The target was a PEBP family protein from Caenispirillum salinarum.

Target sequence: MHITSDAIKPGGELPQRYSKDDRAFSPPVSWSGVPAGTKELVLVMEQTTPATQPPHVHWCVYGMAPGMSGLPEGIMSQTDPDDLPIEQAKGDAGKTGYDAPVGTISKRLDLRLRLLALDRTLDLAPGADAHAVIEAAEAAAKDEAELSFHYTRAP

Starting nanobody, numbered sequentially: QVQLQESGGGLVQAGDSLRLSCTTSGSVDTLVVLGWFRQAPGEEREFGASIFHTRKAHYADSVKGRFTISRDNAKNTVYLQMNSLKAEDTAVYYCAATQGLTLRSVSEVHYWGQGTQVTVSS

Structure prediction before any mutation:
């Protein structure tokens, strides 16, 4: 299984467009090679600096059909998420969906996108807690792909 | 290859109910959104209803409140429950599927069924 973004190169910089320092749009994401027998896909964006347990979660999308191959840019900004075949998890501040990274000038944030292919459906309600979704997804995961990148706020 | 097979069409009276079924077969894991379109005599094929893997549904305004789309993933089957039928509902009903993210227009459809006739007499 392989995950890419037209906006983010592997090990590259997250464009400011996808940060709170600019438009705060969700990035476009594409993937391929979903294993046969997959029942659900889950996409997670995590911040790996500082190293916390669990990692800080910026975005968690669940309830995705195995036939899907990506997500468009700007889901909450340019598209009504109710018109897409996805569920988005709720973060600790009560925000459902993409919680864009915010930077301090010259301080690097390390980030990753994880795609998990599950051997069963999670059967979670809409707007489920992000950490509950991720814990359930990790327990059901049969394959995983990762795209690593970083963000530094420009002066 | 994906095949869609409709059933349940027929002749009914205005005010009656009818349930359509569509069974999907072949490479069904590639499908993302399922739905129903219809074509009245002399008209273009138009969107009726669609349903996501999450079971969230969308309806054309003309059928909202009267029609209910549902799916049984274990049977690879999508249903259209049609209540309070009107003469204006007379059409060929087509099961439709897409590998894309939305199913609201004919241009988004990747696979069509052969259609089933629904005739509502007054």
């Amino acid at each position: 299984m392989h995950i890419t973004s037209d906006a983010i190169k592997p090990g590259g910089e997250l464009p400011q467009r996808y940060s709170k320092d600019d438009r705060a749009f969700s990035p476009p994401v594409s993937w391929s090679g979903v294993p046969a027998g997959t029942k659900e896909l889950v996409l997670v964006m995590e911040q790996t600096t500082p190293a916390t347990q669990p990692p800080h979660v910026h975005w968690c999308v669940y309830g995705m059909a195995p036939g899907m191959s990506g997500l468009p840019e700007g889901i909450m900004s340019q598209t009504d998420p109710d018109d897409l075949p996805i569920e988005q998890a709720k973060g600790d501040a009560g925000k459902t969906g993409y919680d864009a990274p915010v930077g301090t000038i010259s301080k690097r944030l390390d980030l990753r996108l994880r795609l998990l292919a599950l051997d069963r459906t999670l059967d979670l309600a809409p707007g489920a807690d992000a950490h509950a979704v991720i814990e359930a997804a990790e327990a059901a995961a049969k394959d995983e792909a990762e795209l690593s990148f970083h963000y530094t706020r420009a002066p | 290859q994906v095949q869609l097979q409709e059933s349940g069409g027929g002749l009914v009276q205005a005010g009656d109910s009818l349930r359509l079924s569509c069974t999907t077969s072949g490479s069904v894991d590639t499908l993302v959104v399922l739905g129903w379109f219809r074509q009245a005599p002399g008209e273009e094929r138009e969107f009726g209803a669609s349903i996501f893997h999450t079971r969230k549904a969308h309806y054309a305004d003309s059928v909202k409140g009267r029609f209910t789309i549902s799916r049984d993933n274990a049977k690879n089957t999508v249903y259209l429950q049609m209540n309070s039928l009107k003469a204006e509902d007379t059409a060929v009903y087509y099961c439709a599927a897409t590998q894309g993210l939305t199913l609201r227009s004919v241009s988004e459809v990747h696979y069509w069924g052969q259609g089933t006739q629904v005739t509502v007499s007054s």

All structures were modelled, and effects on binding were predicted from those models rather than measured.

## Design 1

F52L and H53L, in the binder's CDR2, were together predicted to be harmful. F52 had rested against target loop residues D83, L84 and P85, whereas the smaller leucine reached only P85. New contacts, including L53 against target E40 and T121, apparently did not compensate. The starting nanobody remained the reference.

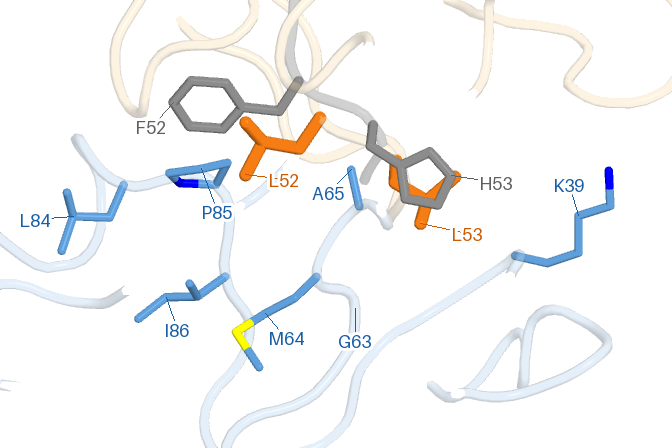
F52L and H53L near target A65, L84 and P85, with old side chains gray, new ones orange and target residues blue. The close-ups each come from a single predicted structure, whose polar contacts are dashed; some don't hold up in repeat predictions, and the text doesn't count them.

## Design 2

L31E in CDR1 with T102S in CDR3 was predicted to be very harmful. The original residues had only grazed target A65 and D83, respectively, yet the variant could not be placed reliably. Such light contacts did not explain the result.

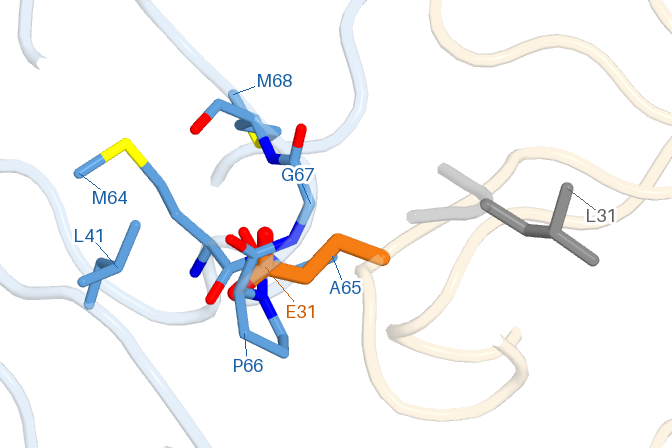
L31E, overlaid on the earlier pose, near target A65, P66 and G67.

## Design 3

Pairing V32I with H58K was also predicted to be very harmful. In CDR1, V32 had nestled against target G67, M68 and P85, while H58 in CDR2 had hydrogen-bonded to the backbone of target D82. No dependable binding mode emerged to show which mutation mattered.

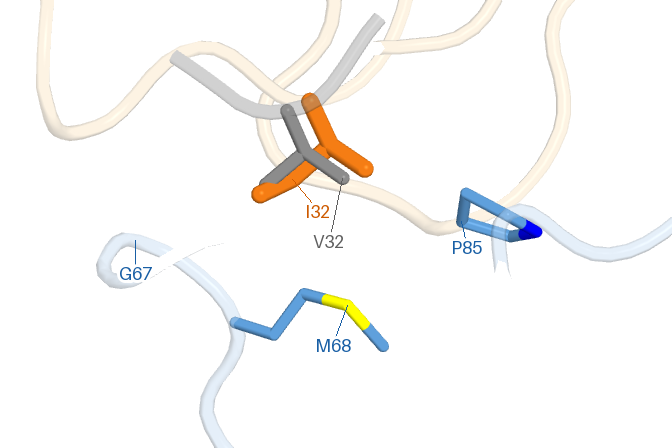
V32I beside target G67, M68 and P85.

## Design 4

T54N and L101M were predicted to be helpful, and this design became the reference. In CDR2, N54 added hydrogen bonds to target E87 and the I86 backbone, as suits an amide that can both donate and accept them. In CDR3, the flexible M101 kept target L84 and P85 while trading M68 for P72. Either mutation could have supplied the gain.

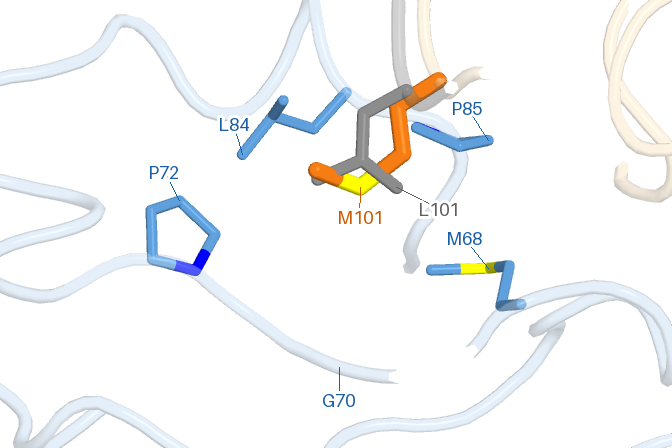
L101M among target M68, P72, L84 and P85.

## Design 5

F52L with K56D was predicted to be severely harmful. The reference's K56, in CDR2, had hydrogen-bonded to the target backbone at P81, L84 and I86. The variant's placement was uncertain, but aspartate cannot donate those bonds and may have been repelled by target D82 and D83.

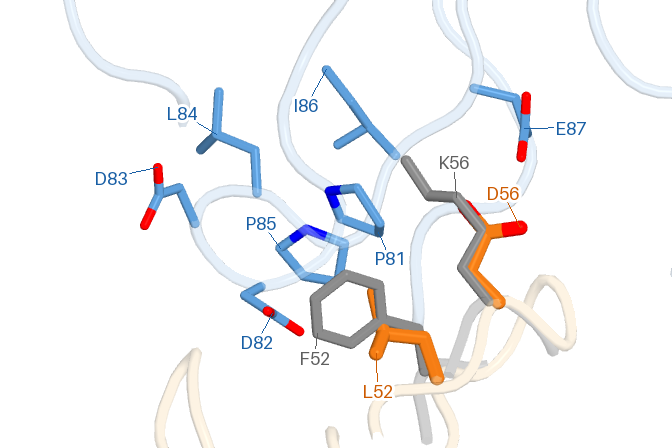
F52L and K56D beside target P81 through E87.

## Design 6

The combination of F52W and K56V was predicted to be very harmful too, and gave no trustworthy pose. Tryptophan preserved aromatic character but may have been too bulky against target D83 through P85, while valine lacked lysine's hydrogen-bonding amine.

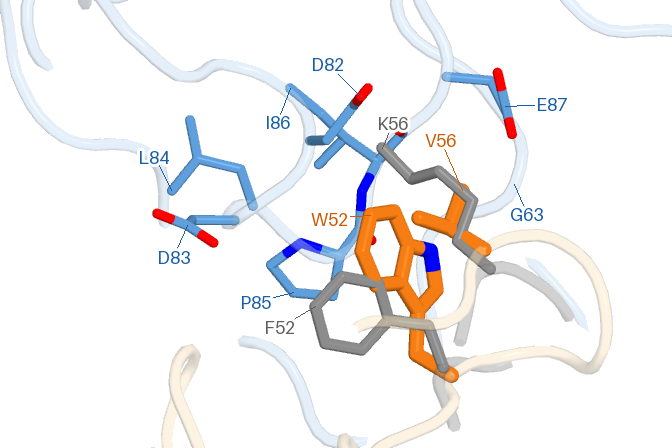
F52W and K56V near target D82 through E87.

## Design 7

F52N and R104H were predicted to be strongly harmful. The small, polar N52 retained only target P85, and H104 in CDR3 lost arginine's salt bridge to target D83. The binder's N54 also lost its bond to target I86, suggesting a looser hold on the whole loop.

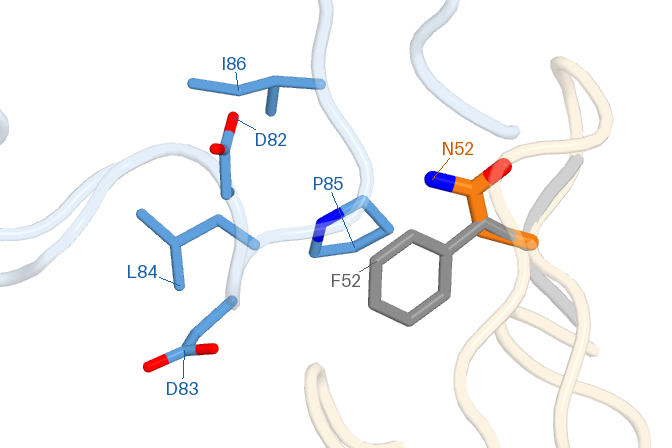
F52N beside target D83, L84 and P85.

## Design 8

D29E in CDR1, combined with F52R, was predicted to be very harmful. No convincing complex emerged. Replacing the flat ring against target L84 and P85 with a flexible, charged chain was a plausible cause, though this pair could not establish it.

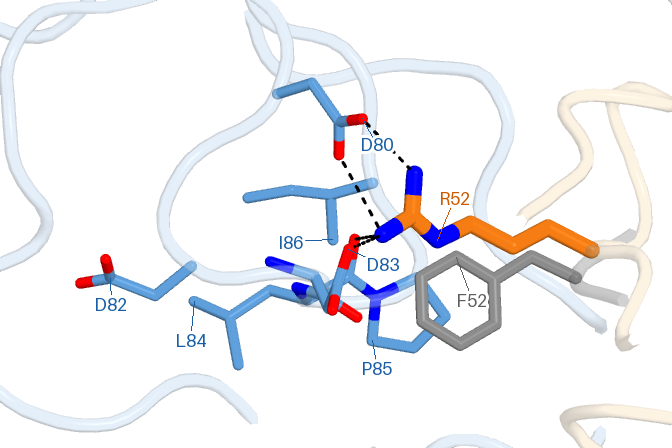
F52R near target D83, L84 and P85.

## Design 9

D29E with L31I was predicted to be harmless but brought no gain, so the reference stood. E29 lost a hydrogen bond to the target's G37 backbone but kept its main-chain bond to G67, and I31 still only brushed target A65. This tolerance pointed toward F52R as the problem in design 8.

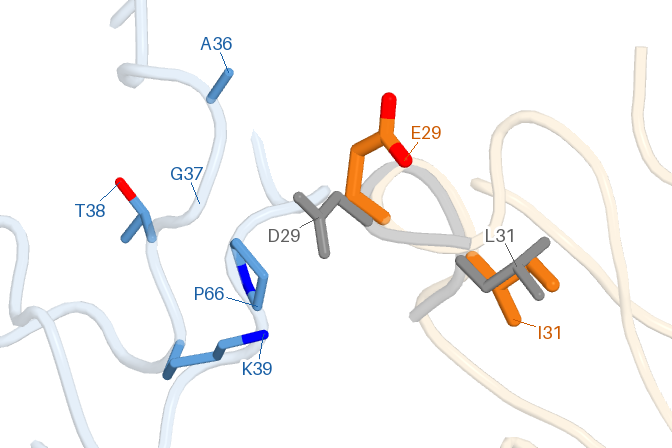
D29E and L31I near target G37, T38 and P66.

## Design 10

D29H and N54V were predicted to be highly harmful. H29 kept and lost the same bonds as the tolerated E29. V54 still touched target G63 and E87, but its nonpolar side chain could not hydrogen-bond to I86 or E87, making it the likelier cause.

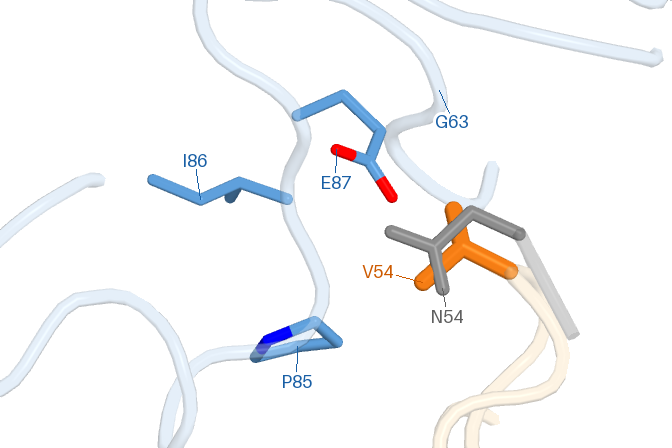
N54V beside target G63, I86 and E87.

## Design 11

T30I in CDR1 and G100K in CDR3 were predicted to be helpful, and both entered the reference. Their own contacts did not explain why: I30 merely skimmed target G67, as threonine had, and K100 found no lasting partner. The effect may have been indirect, since binder H53 gained a hydrogen bond to target E40 and contact with G63.

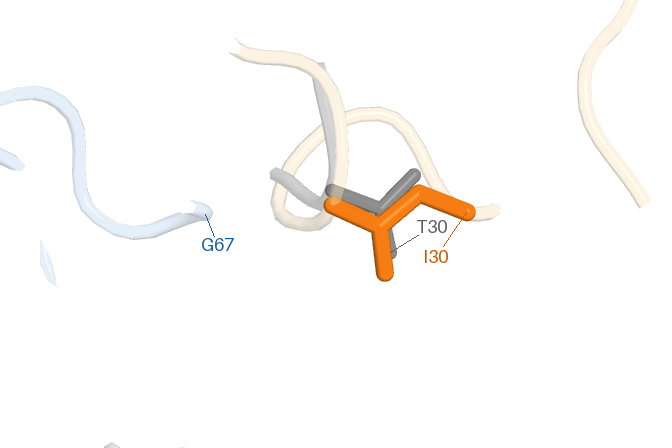
T30I beside target G67.

## Design 12

H58R with R104Y was predicted to be harmful. R58 kept the bond to target D82 and formed a salt bridge with D83, but Y104 gave up the existing bridge to D83. Binder H53 also lost its newly gained contacts. Relocating the positive charge apparently did not cover these losses.

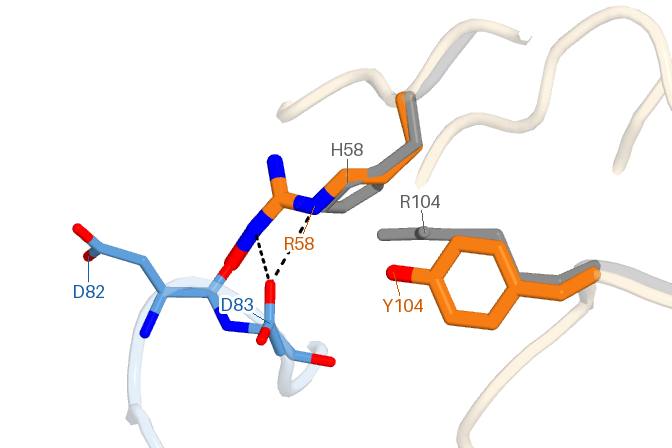
H58R and R104Y beside target D82 and D83.

## Design 13

Together, K56A and M101I were predicted to be very harmful, leaving the binder's position unresolved. Alanine could not reproduce lysine's bonds to the target backbone, and branched isoleucine may have fitted target M68 and P85 less well than methionine.

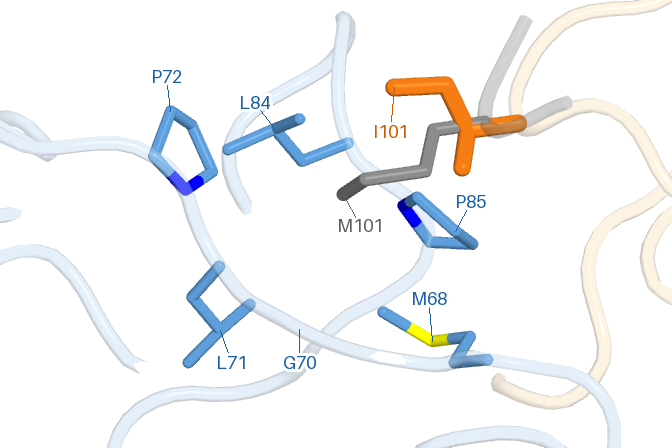
M101I among target M68, P72 and P85.

## Design 14

V32I and K56N were predicted to be strongly harmful. I32 preserved valine's contacts with target G67 and M68, but the shorter N56 bonded only to the target's L84 backbone, losing P81 and I86. Lysine's reach probably mattered, although V32I had also appeared in the unfavorable design 3.

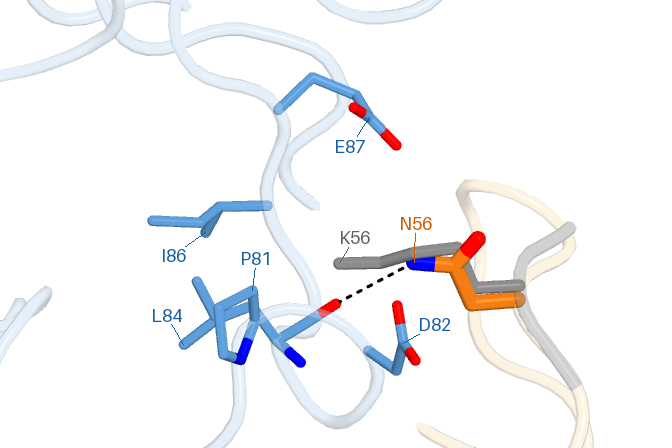
K56N near target P81, L84 and I86.

## Design 15

D29L and V32P, both in CDR1, were predicted to be helpful and were carried forward. L29 exchanged aspartate's hydrogen bonds for nonpolar packing against target V34, P66 and G67, while binder I30 took over the main-chain bond to G67. P32 added target A65 to its contacts, and its ring may have steadied the loop. Binder H53 switched its hydrogen bonding from target K39 and E40 to the G63 backbone.

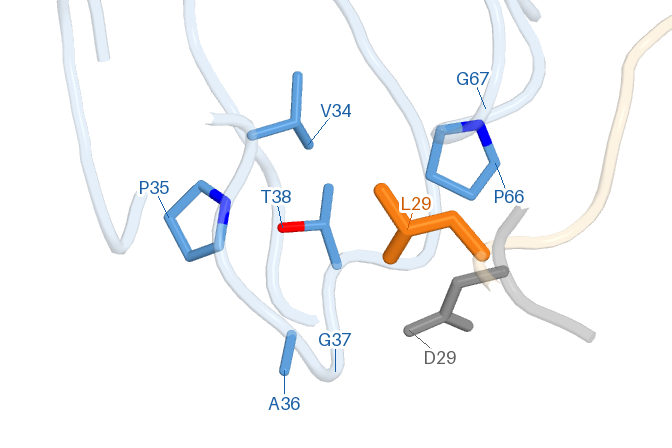
D29L near target V34, P66 and G67.

## Design 16

P32L with K100H was predicted to be very harmful. L32 lost proline's contacts with target A65, G67 and M68, while position 100 stayed peripheral. The binder shifted, pulling L29 away from target V34 and P66 and breaking I30's bond to G67. This suggested that the compact proline had helped seat CDR1.

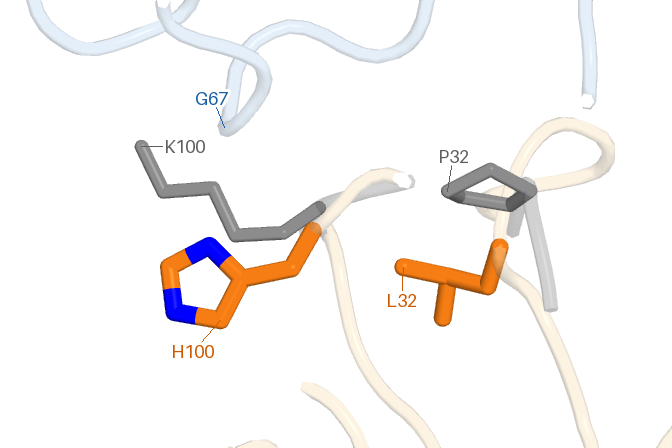
P32L and K100H near target G67, with the old binder overlaid on the new pose.

## What the predictions favored

Design 15 was the best overall, carrying D29L, T30I, V32P, T54N, G100K and L101M. It was predicted to bind far better than the starting nanobody, with a confidently modelled interface.

Final sequence: QVQLQESGGGLVQAGDSLRLSCTTSGSVLILPVLGWFRQAPGEEREFGASIFHNRKAHYADSVKGRFTISRDNAKNTVYLQMNSLKAEDTAVYYCAATQKMTLRSVSEVHYWGQGTQVTVSS

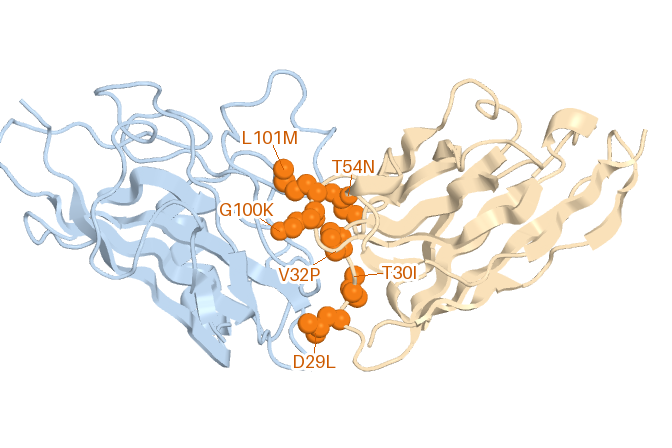
The final complex, with the target pale blue, the binder pale orange and mutated side chains as orange spheres.

Because mutations came in pairs, preferences at single positions remained inferences. Around target A65 through M68, the predictions favored a nonpolar CDR1, with leucine at 29, a compact residue at 32 and a main-chain bond to target G67. Around target L84 and P85, they favored phenylalanine at binder position 52 and a flexible, hydrophobic methionine at 101, which finally also reached target L71, P72, I75 and I86.

The target's acidic D82 and D83 suited a long, positive side chain at binder position 56. In the final model, K56 formed a salt bridge with D83, and binder H58 hydrogen-bonded to it. Binder Q99 added bonds to the target backbone at G67 and S69. The binder's N54 and R104 looked useful earlier, though neither was among the final interface's main contacts.

The predictions argued against replacing the binder's F52 or K56, enlarging position 32, or removing hydrogen-bonding ability at 54.